The difficulty at this site is mixed chemistry. The target is a YCII-related domain protein from Dyadobacter sp. UC 10. Its helices present a greasy surface (A25, V29, M32, W35, M36, W97) interrupted by polar and charged side chains (E21, E26, Q28, K33, H94), and loops around P13 and P52 form the rim. A binder has to cover the nonpolar part while still satisfying the polar groups.

The binder is a nanobody. In the starting design, CDR3 residue L105 sits among target Y10, W35, P52 and A72, CDR2 lies along target A25, E26 and V29, and framework residues F37, F47 and W108 cover target V29, K33, M32 and M36. Structures and effects on binding alike are computed by a structure prediction model that scores the interface; nothing here is measured. Residues are numbered sequentially along each chain.

Target sequence: MSMKKYLVLYKAPVGANKQMEGATAEQQVEGMKAWMDWAQKCGGRLVDMGQPLANGLSLSSTGSSSAHSQIAGFSILQVADMHEAESLMQGHPHLAWNAECRIELHETQPVPGM

Starting binder, the first reference: QVQLQESGGGLVQPGGSLRLSCIASGRTSSIGAMGWFRQVPGKERTFVSGIDIEDGTTYYVNSVKGRFTISRDRAKNTVYLQMNSLKPEDTAVYYCAALDKYTGLLYWGQGTQVTVSS

This is the structural model for those sequences.
């Protein structure tokens, strides 16, 4: 099977702050453990667990401004297809955290000769 | 952006004690919980203990209950792990982790080595 890399983008809308005020201590600690459980589930298919992201900058030909995208972090998977990538997201800690949290999966395209 | 810095690791004999510290800096108001994980080379990183920053509720994996105590100093943005009655199987790199209460994402420290051996 040909393996493909998928960019996993974690998104958290601005309104998520209000919805998270009620999280219990147990929910928060379980969230920490769930990231390691997810990493174990993926095994070698998790090429990069990724990092939280901050301080985004939007650049154009006319200037720059703070990015307003809701991108809060990333991971990189290497799997056979989008269906496998999607199945690994079942029960992912980011999706379980808040109803407005989102994950975007993007398939990378090969660069010929590289 | 949250930075975590661990300290307090070292070499200790079985039955001994160590106290780990983790100082958080940056946008620390976004941290809802902090905790400790440990990793032995060639194995997965595993949960040890956690604490809710707001209310102080603590959690432990069964293998450390009664021997390890997690606590916090909110004024210093610091959590501590007091490790007593240390055993050779406690030998690992200990990582501090912080959970962002808005995104559910984890920040990690660089780790501190704990070695329990005679």
């Amino acid at each position: 099977m040909s393996m493909k890399k998928y960019l996993v983008l974690y998104k958290a809308p601005v309104g998520a702050n209000k919805q998270m005020e009620g999280a219990t201590a147990e929910q928060q600690v379980e969230g920490m453990k769930a990231w390691m459980d997810w990493a174990q589930k993926c095994g070698g298919r998790l090429v990069d667990m990724g990092q939280p992201l901050a301080n985004g900058l939007s650049l154009s030909s006319t200037g720059s401004s703070s990015a307003h995208s809701q991108i809060a972090g990333f991971s990189i998977l290497q799997v056979a297809d989008m269906h496998e990538a999607e199945s690994l997201m079942q029960g992912h800690p980011h999706l379980a955290w808040n109803a407005e949290c989102r994950i975007e999966l993007h398939e990378t395209q090969p660069v010929p000769g590289m | 952006q949250v930075q975590l810095q661990e300290s307090g690791g070292g070499l200790v004999q079985p039955g001994g004690s160590l106290r780990l510290s983790c100082i958080a800096s940056g946008r620390t108001s976004s941290i809802g919980a902090m905790g400790w994980f440990r990793q032995v080379p060639g194995k997965e990183r595993t949960f040890v203990s956690g604490i809710d920053i707001e209310d102080g509720t603590t959690y432990y994996v069964n293998s450390v209950k009664g021997r390890f105590t997690i606590s916090r100093d909110r004024a210093k943005n610091t959590v501590y792990l007091q490790m007593n009655s240390l055993k050779p199987e406690d030998t690992a790199v200990y990582y501090c982790a912080a959970l962002d209460k808005y995104t559910g994402l984890l920040y990690w420290g660089q780790g501190t080595q704990v070695t329990v051996s005679s």

## Round 1: G32, T57, T103 and L105

Q: Verdict on combining G32→A in CDR1, T57→K in CDR2, and T103→S and L105→F in CDR3?

A: Detrimental, by a wide margin, in the model's prediction; the reference stays. It packs T57 on target A25 and L105 among target Y10, W35, P52 and A72, while the backbone of T103 hydrogen-bonds to target H94. The variant has no reliably predicted placement, so its contacts cannot be compared. Perhaps the bulkier phenylalanine crowds the space leucine fills, but four changes arrive together and none can be blamed alone.

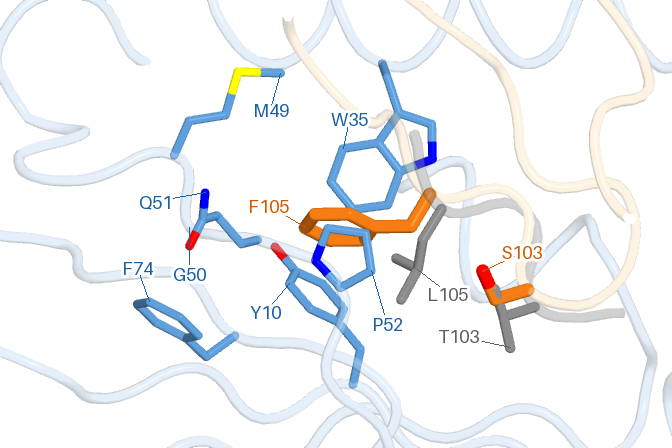
L105→F and T103→S beside target Y10, W35 and P52, with the old side chains gray, the new ones orange and the target's residues blue. Each close-up shows one of several predicted models, with close polar atoms joined by dashes; some don't hold up in repeat predictions, and the text doesn't count them.

## Round 2: A33, G35, D55 and K101

Q: Are A33→Y and G35→W in CDR1, D55→V in CDR2 and K101→I in CDR3 tolerated together without loss of affinity?

A: No, a large loss of affinity is predicted, and the reference is kept. In it, A33 packs on target Q28 and the backbone of K101 hydrogen-bonds to target W97; G35 and D55 make only marginal contact. The model finds no dependable pose for the variant. Two large aromatic side chains replacing alanine and glycine may simply need too much room, though the round cannot separate them from the other two changes.

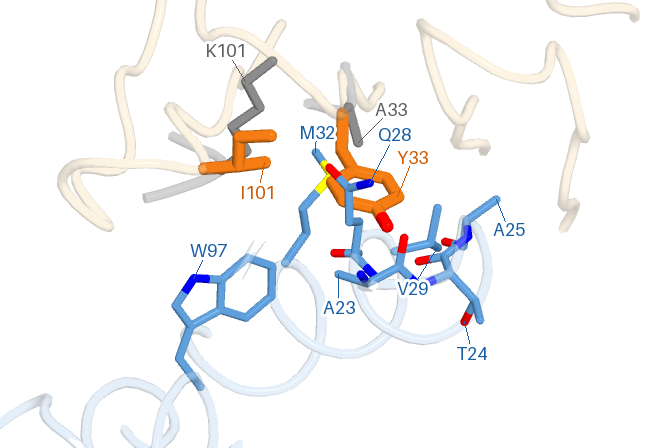
K101→I and A33→Y, laid onto the earlier design's pose, near target A25, Q28, M32 and W97.

## Round 3: Y102

Q: Would Y102→R, in CDR3, make the binder better?

A: Probably, yes, and by a large predicted step; the change is carried forward. Y102 packs on target N17. R102 instead hydrogen-bonds through its side chain to the backbone of target P13. A likely reason is that arginine, long and polar, can satisfy a backbone group in this loop. As the only change, it earns the credit.

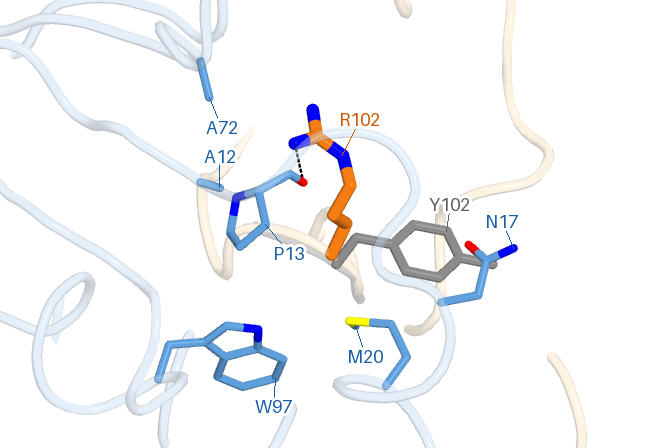
Y102→R near target A12, P13 and N17.

## Round 4: Y59 and G104

Q: Do Y59→L in CDR2 and G104→S in CDR3 together push the affinity of the binder up or down?

A: Up, according to the prediction, and plainly so; both join the reference. Y59 packs on target A25, E26 and V29 and hydrogen-bonds to the backbone of E26. L59 gives up that bond and packs on target V29, E30 and K33. S104 keeps the backbone hydrogen bond to target W35 that G104 makes, adds one to target H94 and packs on target W97. Serine's small polar side chain probably suits H94, but the pair is not separated.

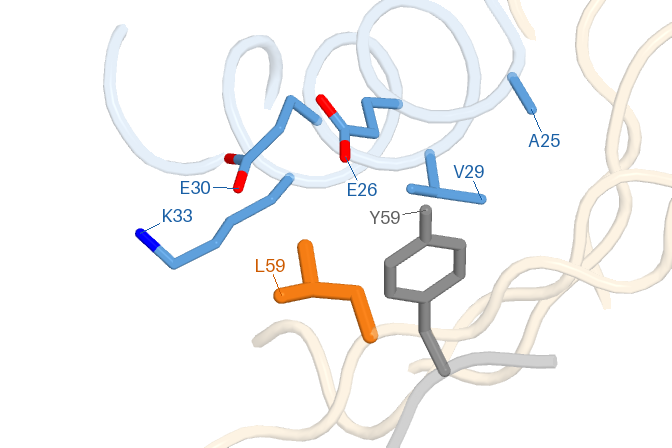
Y59→L near target A25, E26, V29, E30 and K33.

## Round 5: G50

Q: Verdict on G50→K, in CDR2?

A: Detrimental, and strongly so, as modelled; the reference is unchanged. G50 hardly meets target V29. K50 packs on target V29 and M32 and its side chain hydrogen-bonds to the backbone of V29, yet A33 loses target Q28, T57 loses A25 and L59 loses V29. The long lysine seems to push its neighbors out of place, so new contacts at one residue need not help the whole.

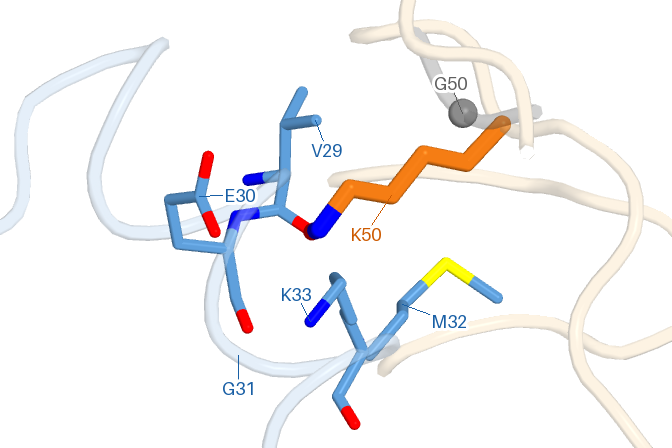
G50→K near target V29, M32 and K33.

## Round 6: A33, I51, L59 and S104

Q: Is the set A33→V in CDR1, I51→Q and L59→Y in CDR2, and S104→R in CDR3 tolerated without loss of affinity?

A: No, affinity is predicted to fall heavily, and the reference stands. There, A33 packs on target Q28 and M32, L59 on V29, E30 and K33, and S104 bonds to target W35 and H94. The variant's pose is too uncertain to read contacts from. Arginine may be too large for the place of a compact serine, but any of the four could matter.

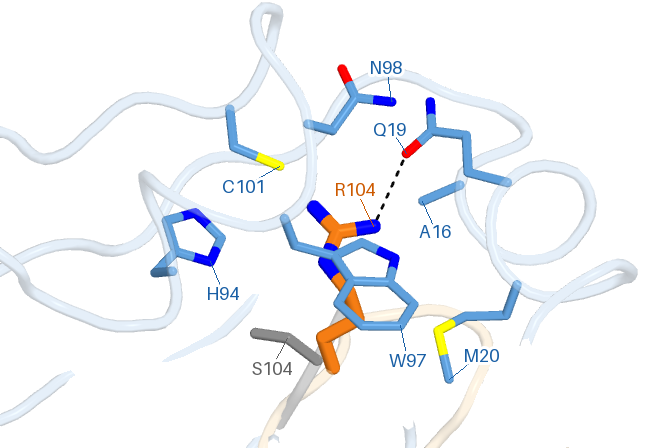
S104→R near target M20, H94 and W97.

## Round 7: R102 and L105

Q: Would R102→K and L105→F, both in CDR3, make the binder better?

A: Probably not; it looks much worse in the prediction, and neither is kept. In this reference R102 makes only slight contact with target A12 and W97, and K102 does much the same. F105 keeps target Y10, W35, P52 and G73 and adds Q51. Framework residue Q1 loses its hydrogen bond to target N55. These small shifts do not account for so large a drop.

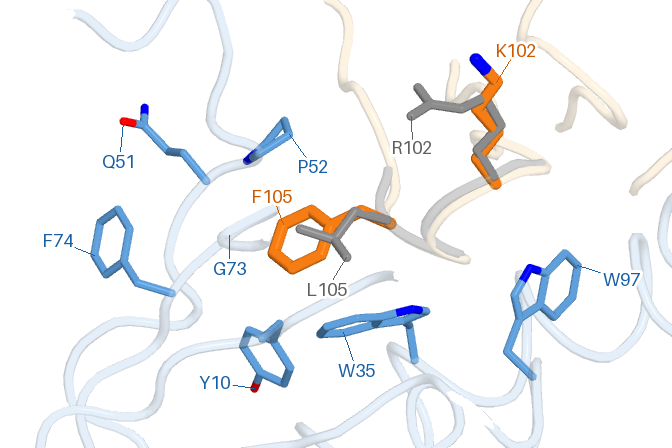
L105→F and R102→K near target Y10, W35, P52 and W97.

## Round 8: M34, G35, I51 and L59

Q: Which way do M34→E and G35→R in CDR1, with I51→T and L59→V in CDR2, push the affinity of the binder?

A: Down, and far down, by the model's estimate; the reference remains. M34 and G35 lie at the edge of contact with target M32, I51 at the edge of V29, and L59 packs on target V29, E30 and K33. No trustworthy pose emerges for the variant. Placing charged side chains near nonpolar M32 is a plausible cost, but an unproven one within a group of four.

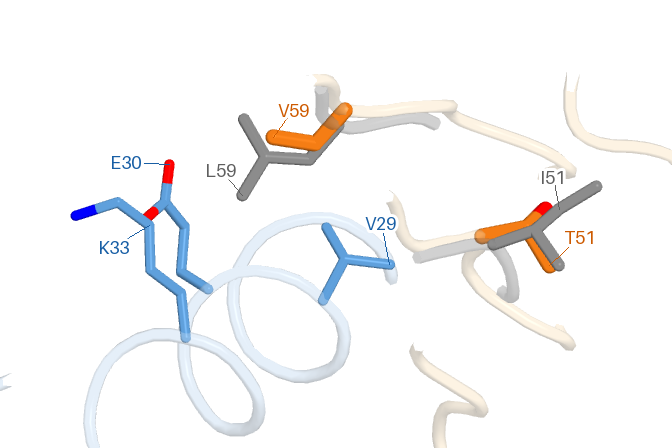
L59→V and I51→T, laid onto the earlier design's pose, near target V29, E30 and K33.

## Round 9: G50, D55, L59 and S104

Q: Verdict on G50→V, D55→Y and L59→I in CDR2 with S104→E in CDR3?

A: Detrimental, with a large predicted loss, so the reference holds. V50 gains target V29 and M32, and Y55 gains A25. I59 keeps V29 and K33 but drops E30. E104 still bonds to target W35 and packs on W35, P93 and W97, but it loses the hydrogen bond that S104 makes to H94. That loss may contribute; with so many contacts gained, the contacts leave much unexplained.

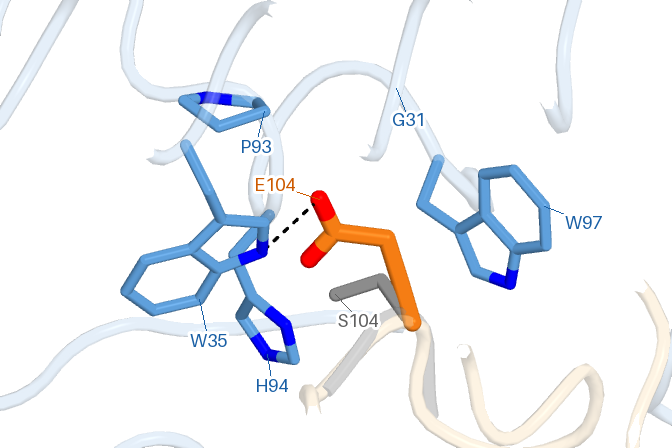
S104→E near target W35, P93, H94 and W97.

## Round 10: L59, L99, S104 and L106

Q: Are L59→Y in CDR2 and L99→F, S104→L and L106→M in CDR3 tolerated together without loss of affinity?

A: No, the model predicts that much affinity is lost; the reference is retained. In it, L99 packs on target G31, M32 and W97, L106 on M32 and W35, and S104 hydrogen-bonds to H94. The variant gives no firm pose. Leucine at 104 cannot make a side-chain hydrogen bond to H94, which may hurt, but the four changes cannot be told apart.

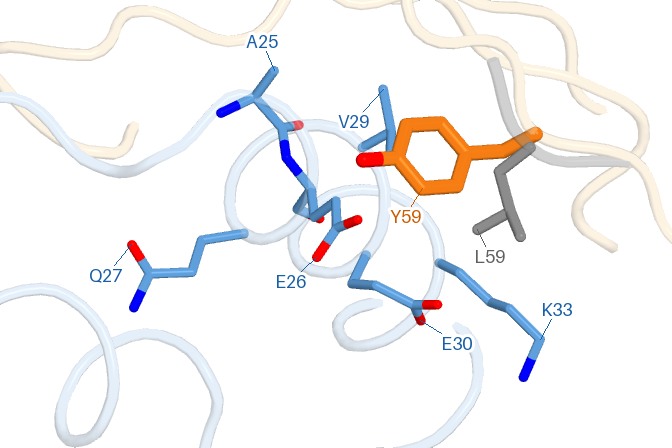
L59→Y, laid onto the earlier design's pose, near target A25, E26, V29 and K33.

## Round 11: G32 and L105

Q: Would G32→R in CDR1 and L105→A in CDR3 make the binder better?

A: Probably not; it looks far worse in the prediction, and the reference stays. G32 only grazes target Q28, while L105 packs on target Y10, W35, P52 and G73. The variant's binding mode is unresolved. Alanine is probably too small to fill the space leucine occupies, though the arginine could equally be at fault.

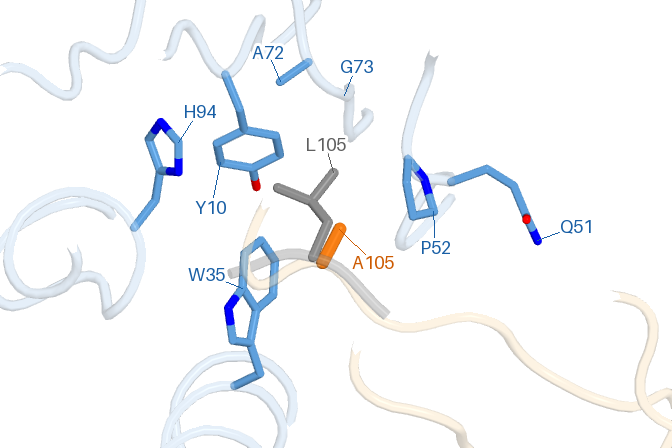
L105→A near target Y10, W35, P52 and A72.

## Round 12: D52 and L99

Q: Do D52→Y in CDR2 and L99→F in CDR3 push the affinity of the binder up or down?

A: Down, by a large predicted amount; neither is adopted. Yet Y52 keeps target A25 and adds Q28, and F99 keeps G31, M32 and W97 and also adds Q28. The losses are modest: L59 leaves target E30 and L105 leaves G73. The contacts do not explain the result, and the two changes are not separated.

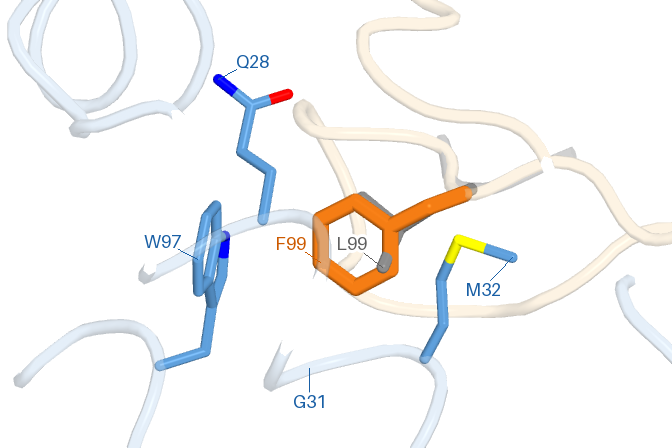
L99→F near target Q28, G31, M32 and W97.

## Round 13: M34, G35, I53 and L99

Q: Verdict on M34→T and G35→S in CDR1, I53→T in CDR2 and L99→F in CDR3?

A: Beneficial, the model predicts, by a plain margin; all four enter the reference. S35 now packs on target M32, and F99 adds target Q28 to G31, M32 and W97. Elsewhere, the backbone of A33 gains a hydrogen bond to Q28, F47 regains V29, and L59 trades E30 for A25. T34 and T53 have no steady target contact. The broader aromatic ring at 99 may help cover the helix, but the credit belongs to the group.

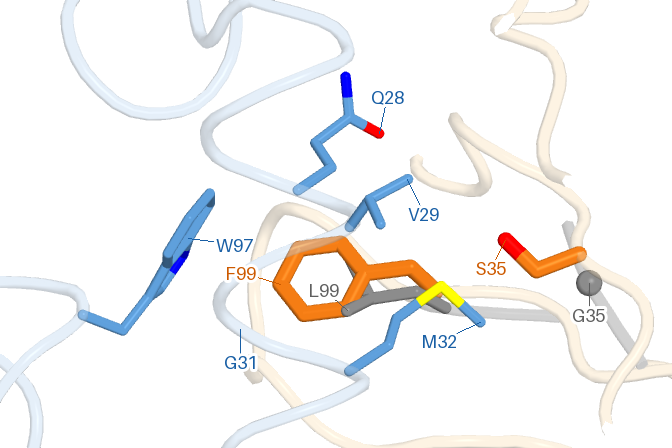
L99→F and G35→S near target Q28, M32 and W97.

## Round 14: L59

Q: Is L59→H, in CDR2, tolerated without loss of affinity?

A: No, affinity is predicted to drop, plainly though not drastically, and L59 stays. In the current reference L59 packs on target A25, E26 and V29; H59 keeps only E26. Histidine is more polar than leucine, and so probably a poorer match for A25 and V29. This change stands alone, so the comparison is clean.

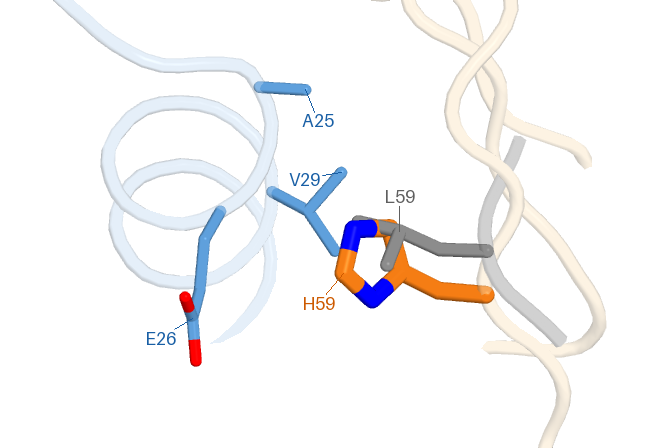
L59→H near target A25, E26 and V29.

## Round 15: D52

Q: Would D52→M, in CDR2, make the binder better?

A: Probably not; it looks much worse in the prediction, and D52 is kept. D52 packs on target A25 and hydrogen-bonds to Q28. M52 still packs on both, but the hydrogen bond is gone, and L59 loses E26. Methionine's nonpolar side chain cannot replace aspartate's polar link to Q28, which is the likeliest cost.

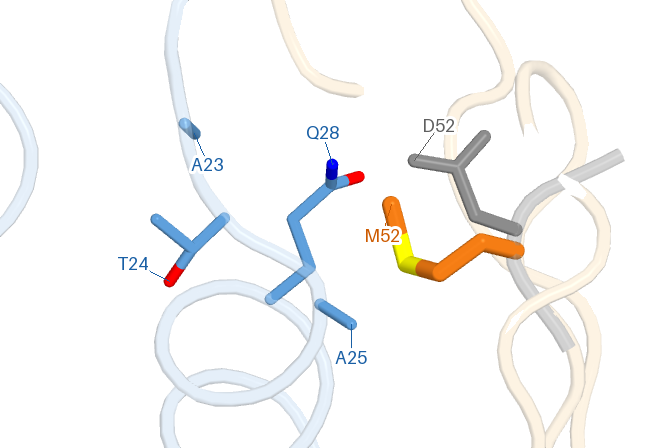
D52→M near target A25 and Q28.

## Round 16: L59 and S104

Q: Which way do L59→R in CDR2 and S104→F in CDR3 push the affinity of the binder?

A: Down, and steeply, by prediction; the reference is untouched. It has L59 on target A25, E26 and V29, and S104 bonded to target W35 and H94 while packing on W97. The variant yields no clear pose. Phenylalanine cannot make serine's side-chain hydrogen bond to H94, a possible cause, but the arginine at 59 is just as much a suspect.

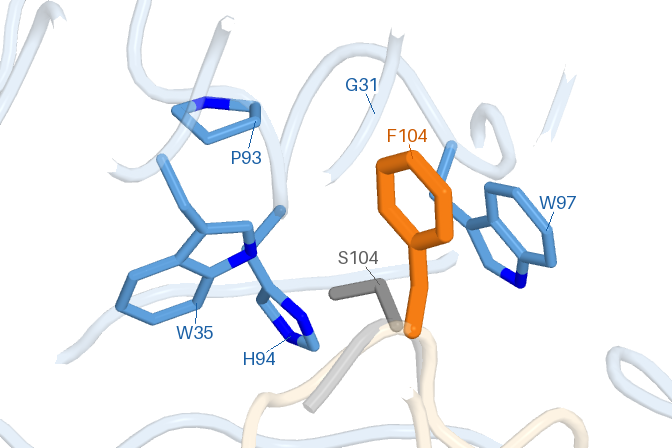
S104→F near target W35, H94 and W97.

## Round 17: R102

Q: Verdict on R102→D, in CDR3?

A: Detrimental, by a plain predicted margin, so R102 remains. R102 hydrogen-bonds through its side chain to the backbone of target P13 and packs on G15 and A16. D102 only skims A12 and G15. Aspartate is shorter and carries the opposite charge, so it probably cannot take over arginine's role. Nothing else changes, so the effect belongs to this position.

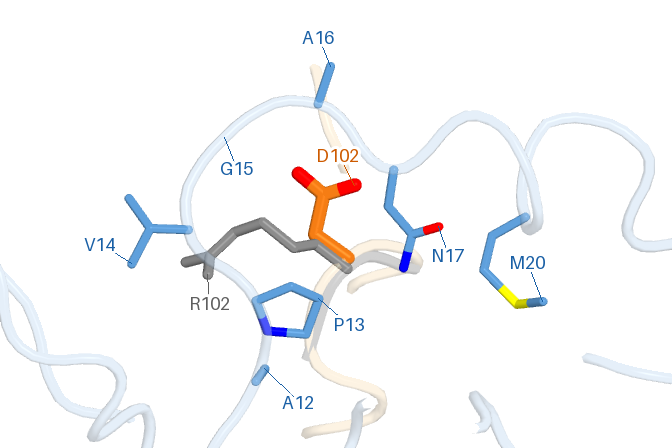
R102→D near target P13, G15 and A16.

## Round 18: T53, L59, F99 and S104

Q: Are T53→L and L59→Y in CDR2 with F99→L and S104→G in CDR3 tolerated without loss of affinity?

A: No, a large loss is predicted, and the reference stands. The last three restore starting residues. G104 keeps the backbone bond to target W35 but loses H94 and W97; Y59 loses A25; L99 touches the same target residues as F99. D52 also loses its bond to Q28. The missing serine side chain may be part of the cost, but the changes are not separated.

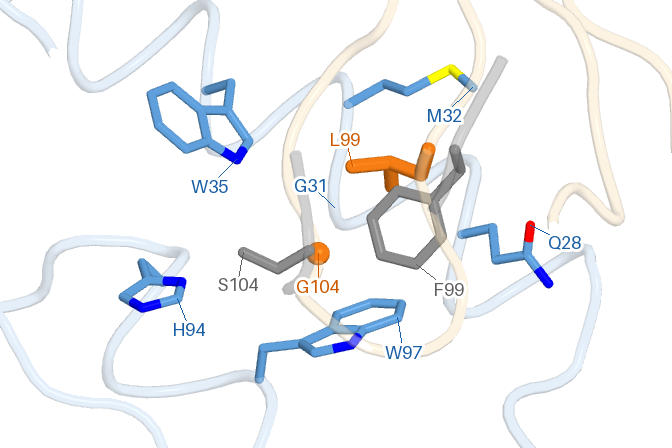
F99→L and S104→G near target Q28, M32, H94 and W97.

## What this target wants

The last reference is the best design overall, predicted to be far better than the start. It carries M34→T, G35→S, I53→T, Y59→L, L99→F, Y102→R and G104→S.

Final binder: QVQLQESGGGLVQPGGSLRLSCIASGRTSSIGATSWFRQVPGKERTFVSGIDTEDGTTLYVNSVKGRFTISRDRAKNTVYLQMNSLKPEDTAVYYCAAFDKRTSLLYWGQGTQVTVSS

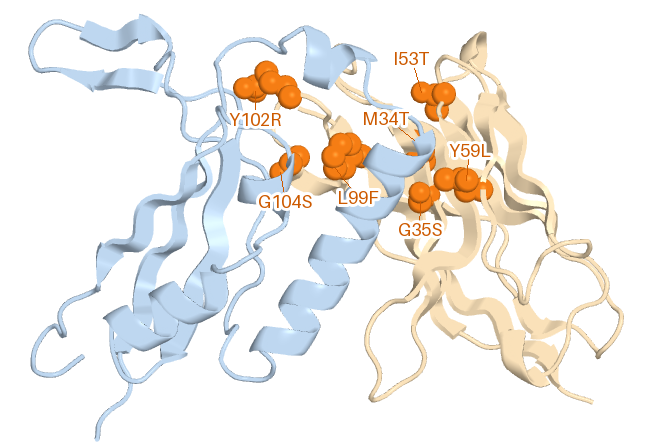
The whole final complex, target pale blue and binder pale orange, with the side chains that differ from the start as orange spheres.

The predictions favor a CDR3 that does most of the work. Position 102 has the clearest lesson: arginine, reaching the backbone of target P13, beats both tyrosine and aspartate when each is compared alone; lysine is tried only alongside another change. Position 104 appears to want a small polar side chain that bonds to target H94. Glycine, arginine, glutamate, leucine and phenylalanine all sit in poorer combinations, but never alone. Leucine at 105 suits the pocket of target Y10, W35, P52 and A72; phenylalanine and alanine appear only in losing groups. Phenylalanine at 99 covers target Q28, G31, M32 and W97, but its record is mixed and depends on its companions.

In CDR2, the predictions favor leucine at 59 over histidine against target A25 and V29, aspartate at 52 over methionine for its bond to target Q28, and glycine at 50 over lysine. In CDR1, serine at 35 belongs to a successful group, while tryptophan and arginine there belong to failed ones. Framework residues F37, F47, R45 and W108 cover target V29, K33, M32 and M36 and are never varied, so their importance is assumed, not tested.

What to avoid, on this evidence, is a long side chain at position 50, the loss of the polar partners for target Q28 and H94, and the habit of judging a change by the contacts it adds.